Designing a minibinder against SsgD

The binder covers a surface of Streptomyces SsgD made up of a helical stretch, neighbouring strands and loops, and the tail of the chain. Nonpolar side chains lie there among charged ones, most of them acidic.

Target sequence: MLRTVEQSIPAHLVNGTPPIASMTVRLVYTADDPLAVRMTFPAAASLHGSSVTWVFARDLLDSGLRAPSGRGDVRIRPCGRTRTTVELRSPQGVALLRFATGRLRHFLLHSYTAVPADLESRALGIDAALAALLPGARDTQE

Starting binder, 63 residues: PQVRNFTLPDGRRIRIIVVELPDGEMEATADLTSDGRVKTRTVRFTGNPYEGLSRLLDEVLNN

Co-folded model of the target and the binder:
């Protein structure tokens, strides 16, 4: 059964130039892509007038609520007990966004009702194991 | 159940079926098709799928 979880979460842009300091960010998780979370920024927050979506691992978000996580373009870390910082790195610069940790945790809990964490790990582990054990094999239909 | 199908570099085909049993154990079956003949092996495992699938593939490809 396919399920999609969506949640709009207020975010504060810590390193933004006034007057833009607050926005609403849309988080989406779908069972079709069970390892990933999509974070969409509104068109009004974009220099080019179109919404922007960042895709990153669900496990990165979950780990980042507890400790600094990520070494790439998306880095997530706690900021005190009640806030979480999400760092987005691009050629145009670095955005630092702050969220209420409880809202991010609520989103994660909903996503785990769609695809539990152990099922995600198990499926990923099977594919990784088969790729390692069957080098050169071609994935075939049916 | 989770199903994966592959064609090996030598042309043989293998189908792997992984099913979670009621007690949380996993059961994996491999069907190897070569020249019209099918060889089938099954293992059960818990925990790391690499170890279980490694045993399964050794049995079906080398025995």
């Amino acid at each position: 059964m396919l399920r999609t979880v969506e949640q709009s979460i207020p975010a504060h842009l810590v390193n933004g130039t006034p007057p833009i300091a607050s926005m609403t960010v849309r988080l989406v998780y779908t069972a079709d892509d069970p390892l990933a979370v999509r974070m969409t920024f509104p068109a009004a927050a974009s220099l080019h007038g179109s919404s922007v979506t960042w895709v990153f691992a669900r496990d990165l978000l979950d780990s980042g609520l507890r400790a600094p996580s990520g070494r790439g373009d998306v880095r997530i870390r706690p900021c005190g007990r009640t806030r979480t910082t999400v760092e987005l790195r691009s050629p145009q610069g670095v955005a630092l966004l702050r969220f209420a940790t409880g809202r991010l945790r609520h989103f994660l809990l909903h996503s785990y009702t769609a695809v539990p964490a152990d099922l995600e790990s198990r499926a990923l582990g099977i594919d990784a194991a088969l790729a390692a054990l069957l080098p050169g094999a071609r994935d075939t239909q049916e | 159940p989770q199903v994966r199908n592959f064609t090996l570099p030598d042309g043989r085909r293998i189908r792997i079926i992984v099913v979670e049993l009621p007690d949380g154990e996993m059961e994996a079956t491999a069907d190897l098709t070569s020249d019209g003949r099918v060889k089938t092996r099954t293992v059960r495992f818990t925990g790391n799928p690499y170890e279980g699938l490694s045993r399964l593939l050794d049995e079906v490809l080398n025995n």

Nothing here is measured: all structures and effects on binding are computed predictions. Each variant is made from the best design so far, called the baseline, and compared with it. The first baseline is the starting binder, which has no reliable placement on the target.

1. What does swapping glutamine 2 to isoleucine do in the binder's first strand? Result: Computed binding stays about level. The binder finds no dependable position with either side chain, and the swap is dropped.

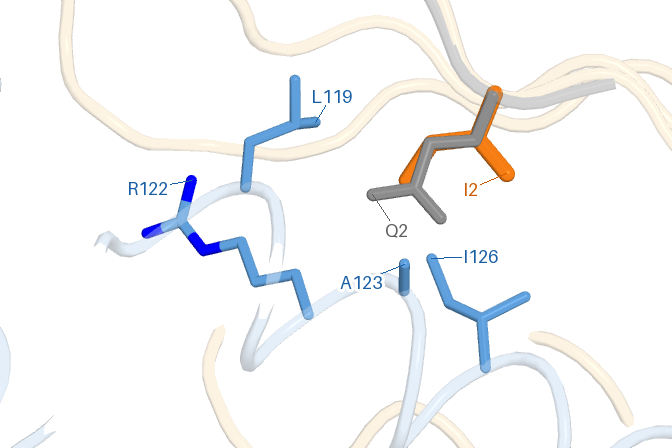
Glutamine 2 to isoleucine, overlaid near target Leu119, Arg122, Ala123 and Ile126, with the old side chain gray, the new one orange and target residues blue. Each close-up shows one of several predicted models, with close polar atoms joined by dashes; a bond that most other predictions lack is treated as absent in the text.

2. What about phenylalanine 6 to methionine, on the same strand? Result: The predicted effect is roughly neutral. Placement remains uncertain, leaving no contacts to interpret, and the baseline stands.

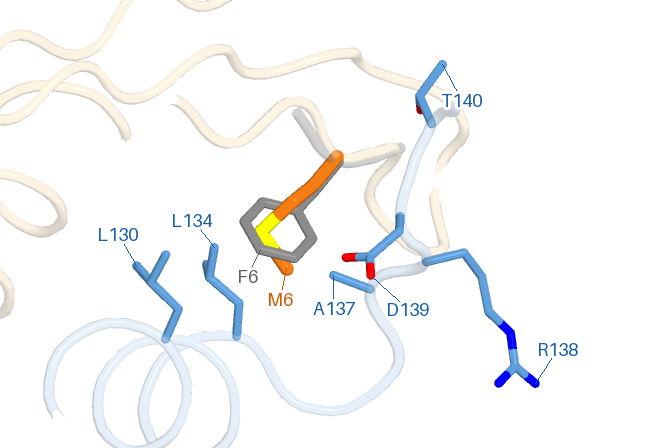
Phenylalanine 6 to methionine, overlaid near target Leu130, Leu134 and Arg138.

3. What follows from glutamine 2 to isoleucine, threonine 7 to isoleucine, glutamate 20 to tyrosine and proline 22 to arginine, across the first two strands? Result: Computed binding goes up sharply, and all four swaps enter the baseline. The binder now has a defined position. Its Ile2 rests against target Leu35, Glu120 and Ser121, while its Ile7 touches target Thr140 and shares a backbone hydrogen bond with Arg138. Binder Tyr20 covers target Leu35, Ala36, Phe56 and Ala57, a nonpolar patch that probably suits a ring better than a charged glutamate. Binder Arg22 lies against target Trp54, Phe56 and Val74, hydrogen-bonds to the Val55 backbone and forms a salt bridge with Asp73. No single swap can take the credit.

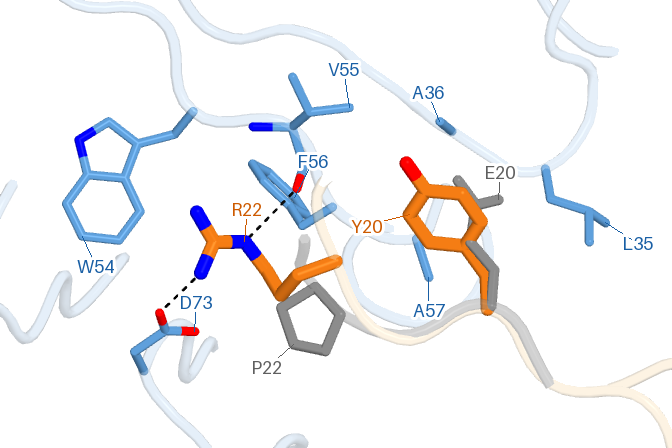
Glutamate 20 to tyrosine and proline 22 to arginine, overlaid near target Leu35, Phe56 and Asp73.

4. How does valine 18 to aspartate fare in the second strand? Result: It underperforms badly in silico and is discarded. Binder Val18 sits against target Ile126, whereas the variant cannot be placed reliably. Burying a charge against that nonpolar side chain is probably costly.

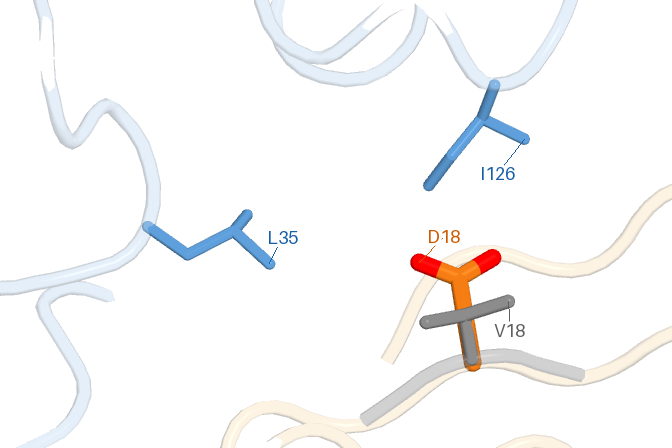
Valine 18 to aspartate, overlaid near target Leu35 and Ile126.

5. What does phenylalanine 6 to methionine do on the present baseline? Result: The variant comes out ahead in the prediction and becomes the baseline. Binder Met6 keeps the ring's contacts with target Leu134, Ala137, Arg138 and Asp139, but not Leu130. Binder Leu8 reaches target Leu134, and binder Arg4 trades a hydrogen bond to target Ser121 for a salt bridge with Asp139. The gain may depend on these neighbours more than on methionine itself.

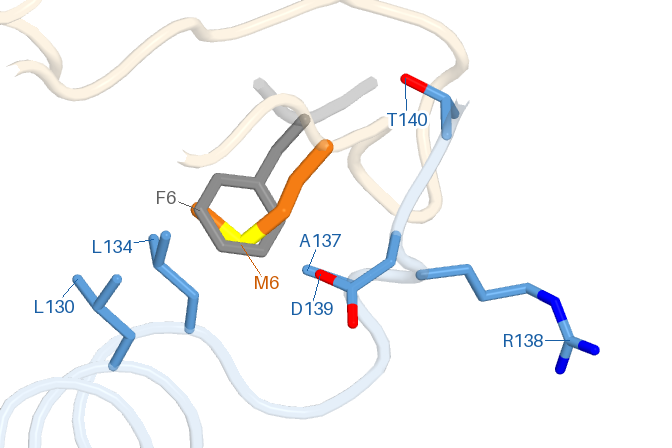
Phenylalanine 6 to methionine, beside target Leu130, Leu134 and Asp139.

6. Does aspartate 23 to asparagine, in a binder loop, matter? Result: The predicted effect is strongly negative, so Asp23 stays. Its backbone hydrogen bond with target Val55 disappears and the binder shifts, its Ile2 leaving target Leu35, Glu120 and Ser121 for Ala123. Asparagine has the same backbone, so the contacts do not explain why the bond is lost.

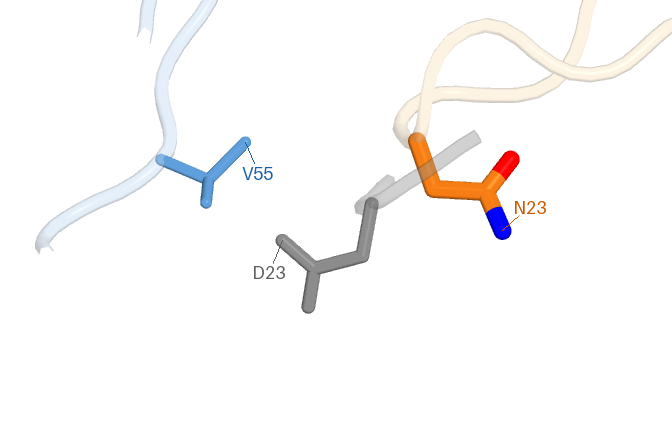
Aspartate 23 to asparagine, beside target Val55.

7. What happens with isoleucine 2 to leucine, tyrosine 20 to phenylalanine, arginine 22 to glycine and, in the helix, leucine 61 to valine? Result: Computed binding goes down steeply, and none is kept. Binder residues 2 and 20 leave the patch around target Leu35 for the area around Ile126. Binder Gly22 cannot form the salt bridge with target Asp73, and binder Val61 loses a faint contact with target Leu134. The individual effects cannot be separated.

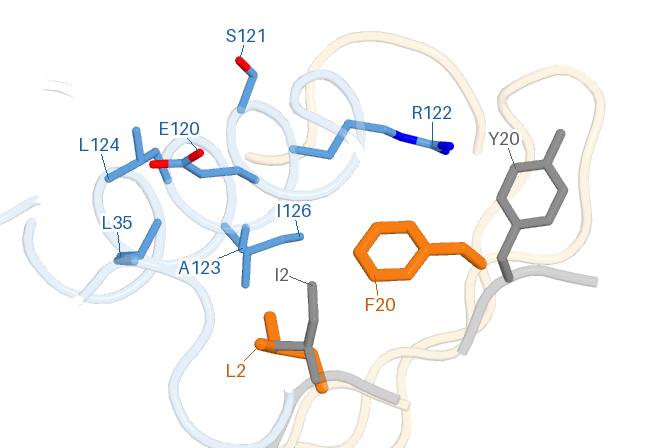
Tyrosine 20 to phenylalanine and isoleucine 2 to leucine, with target Leu35, Arg122, Ala123 and Ile126.

8. What comes of leucine 8 to glutamate, proline 9 to histidine, arginine 15 to serine and tyrosine 20 to isoleucine? Result: This variant comes out far behind in the prediction and is set aside. It has no settled position. In the baseline, binder Leu8 and Pro9 meet target Leu134 and Gly136, while binder Arg15 has no steady partner. A charge beside target Leu134 and the loss of the binder's Tyr20 ring are both plausible causes.

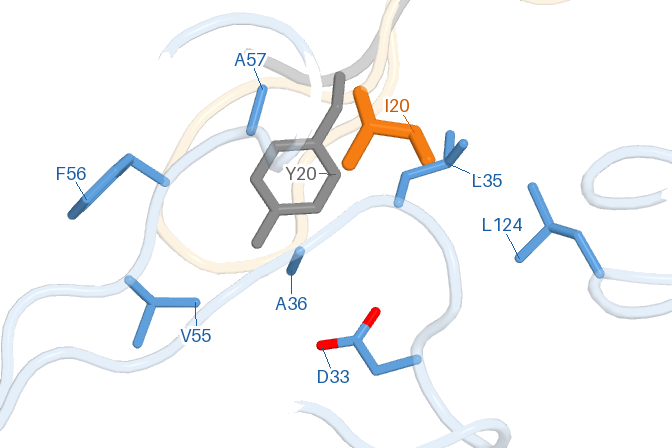
Tyrosine 20 to isoleucine, overlaid near target Leu35, Ala36, Phe56 and Ala57.

9. How does the second strand take isoleucine 14 to lysine? Result: The variant underperforms in silico, and Ile14 remains. Isoleucine only grazes target Leu134, whereas lysine lies against it, and binder Pro49 gains contact with target Gly125. The cost of a charge near leucine may outweigh the added contact.

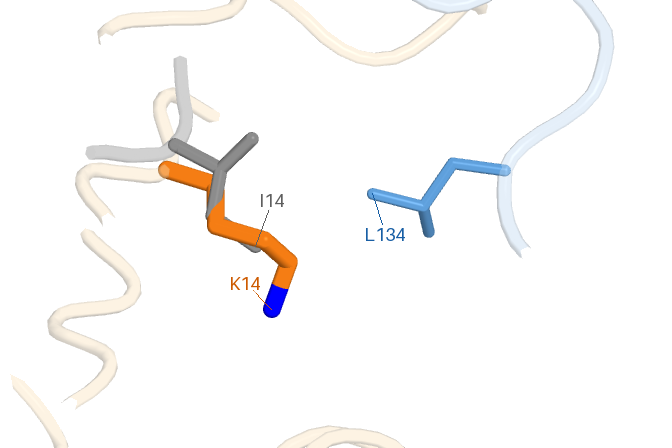
Isoleucine 14 to lysine, beside target Leu134.

10. What if isoleucine 7, isoleucine 14, tyrosine 20 and arginine 22 all change to phenylalanine? Result: The predicted effect is heavily negative, leaving the baseline unchanged. The binder's placement becomes uncertain. Phenylalanine cannot replace the salt bridge from binder Arg22 to target Asp73, and the added rings may crowd the strands, but no cause is isolated.

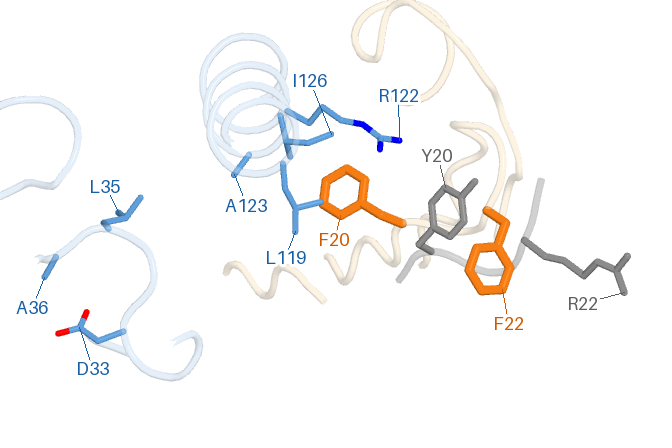
Tyrosine 20 and arginine 22 to phenylalanine, with target Leu35, Arg122 and Ile126.

11. What does arginine 4 to lysine do in the first strand? Result: It outperforms the baseline in silico and is carried forward. Binder Lys4 keeps the salt bridge with target Asp127 and the contact with Leu130, but gives up the bridge to Asp139. Binder Met6 now reaches target Leu130 too, perhaps because the slimmer lysine leaves room.

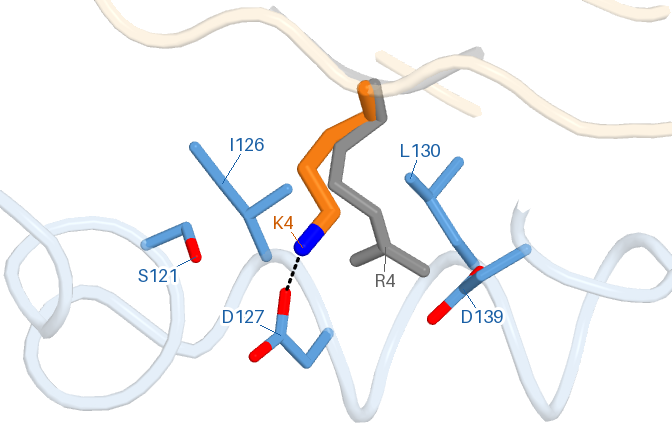
Arginine 4 to lysine, with target Asp127, Leu130 and Asp139.

12. How does tyrosine 20 to threonine fare alone? Result: Computed binding goes down a long way, so tyrosine stays. Threonine touches target Leu35 but misses Ala36, Phe56 and Ala57, and seems too small to span the patch. Binder Asp23 also loses its backbone bond with target Val55, and binder Ile2 its contact with target Ile126.

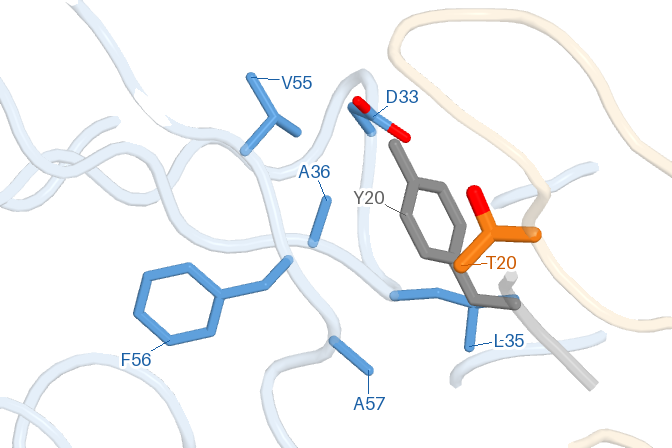
Tyrosine 20 to threonine, with target Leu35, Ala36, Phe56 and Ala57.

13. What about proline 9 to valine, in the loop after the first strand? Result: Valine comes out behind in the prediction and is not adopted. Both residues touch target Gly136, but binder Met6 loses contact with target Arg138. Proline's rigidity may help align the strand with the target's tail.

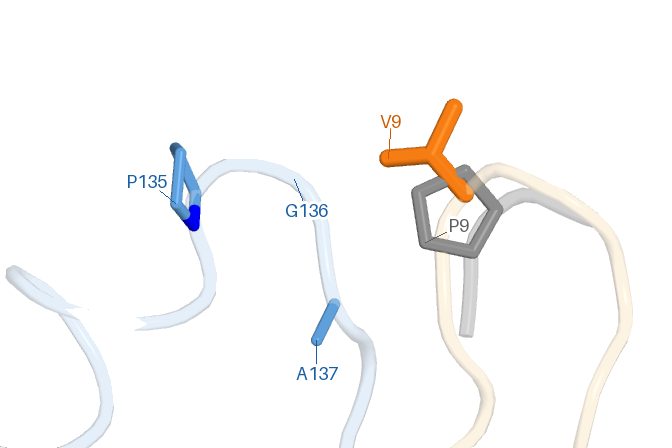
Proline 9 to valine, beside target Pro135, Gly136 and Ala137.

14. What follows from leucine 8 to proline, arginine 22 to lysine, methionine 26 to arginine in the third strand, and proline 49 to leucine in the helix? Result: The set underperforms by a wide margin in silico, and the baseline holds. Binder Lys22, Arg26 and Lys4 gain salt bridges with target Asp73, Asp33 and Asp139, respectively. However, binder residue 8 leaves target Leu134 and only brushes Ala137, while binder Val18 and Met6 lose target Ile126 and Arg138. The new charge pairs apparently do not make up for the disturbed packing, though no one swap can be blamed.

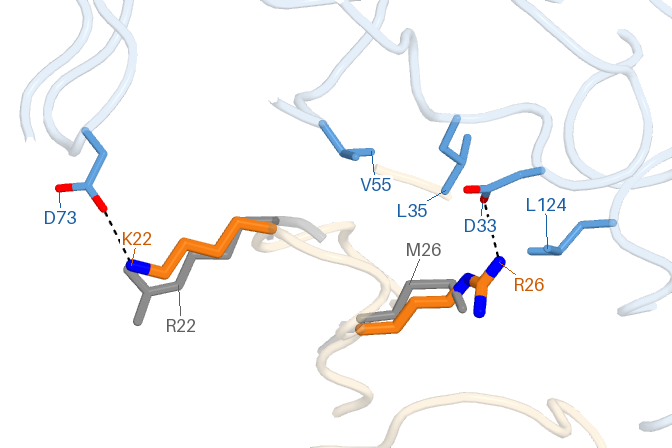
Arginine 22 to lysine and methionine 26 to arginine, with target Asp33 and Asp73.

15. What does the reverse swap, methionine 6 to phenylalanine, do now? Result: The two designs are about even in the prediction, and Met6 stays. The ring adds contact with target Asp139, while binder Ile2 and Leu8 lose target Ile126 and Leu134. Methionine's earlier advantage seems to depend on its surroundings, which now include binder Lys4.

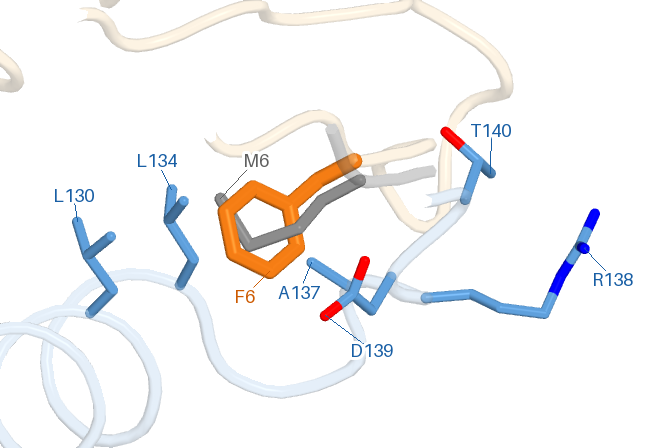
Methionine 6 to phenylalanine, beside target Leu130, Leu134 and Asp139.

16. What happens with lysine 4 to asparagine, leucine 8 to valine and, in the helix, tyrosine 50 to arginine and leucine 53 to glutamine? Result: The predicted effect is large and negative, and the swaps are dropped. No reliable placement remains. In the baseline, binder Tyr50 meets target Ala129 and Leu133, and binder Leu53 meets target Ile126 and Leu130. Polar replacements probably suit this nonpolar face poorly, but removing the binder's charge opposite target Asp127 or shortening its Leu8 could also contribute.

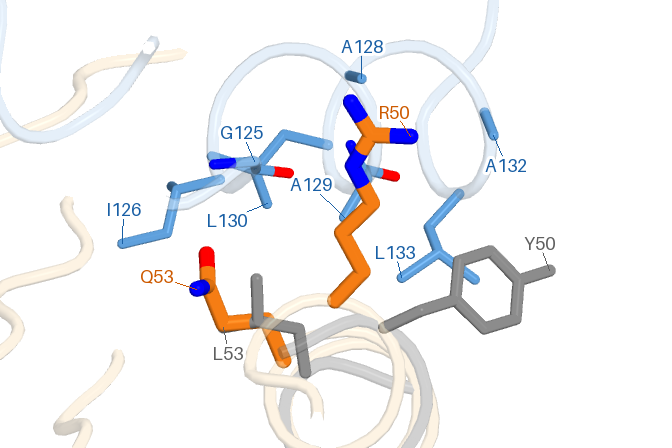
Tyrosine 50 to arginine and leucine 53 to glutamine, overlaid near target Ile126, Ala129, Leu130 and Leu133.

The best design overall is variant 11, which comes out far ahead of the start in the prediction and has a confidently modelled interface. It carries the new residues Ile2, Lys4, Met6, Ile7, Tyr20 and Arg22.

Final sequence: PIVKNMILPDGRRIRIIVVYLRDGEMEATADLTSDGRVKTRTVRFTGNPYEGLSRLLDEVLNN

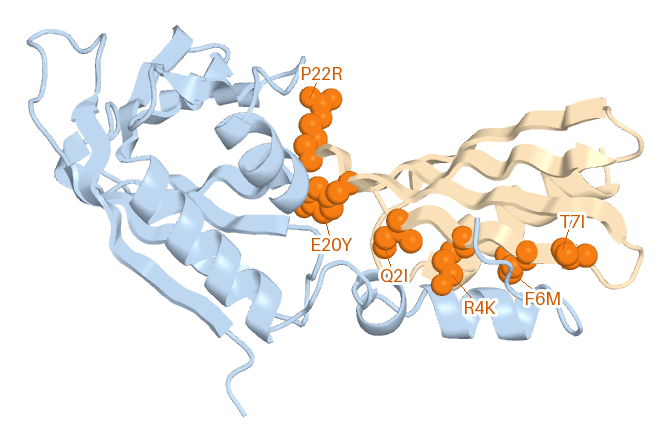
The whole final complex, with the target pale blue, the binder pale orange and side chains that differ from the start as orange spheres.

The predictions favor a binder that covers two nonpolar areas of SsgD. The patch of target Leu35, Ala36, Phe56 and Ala57 suits a large ring, tyrosine, at binder position 20, with Ile2 alongside. The face formed by target Ile126, Leu130, Leu133 and Leu134 suits hydrophobic partners: valine at binder position 18 and methionine or phenylalanine at 6. Binder Leu8, Ile16, Tyr50, Leu53 and Leu57 add to that cover, though none is tested alone.

Around this core, the predictions favor lysine at binder position 4, opposite target Asp127, with proline at 9 and aspartate at 23. Backbone hydrogen bonds join binder Asn5, Ile7 and Asp23 to target Thr140, Arg138 and Val55, respectively. The predictions argue against aspartate at binder position 18, lysine at 14, a small side chain at 20 and asparagine at 23, and against adding salt bridges at the expense of nonpolar packing.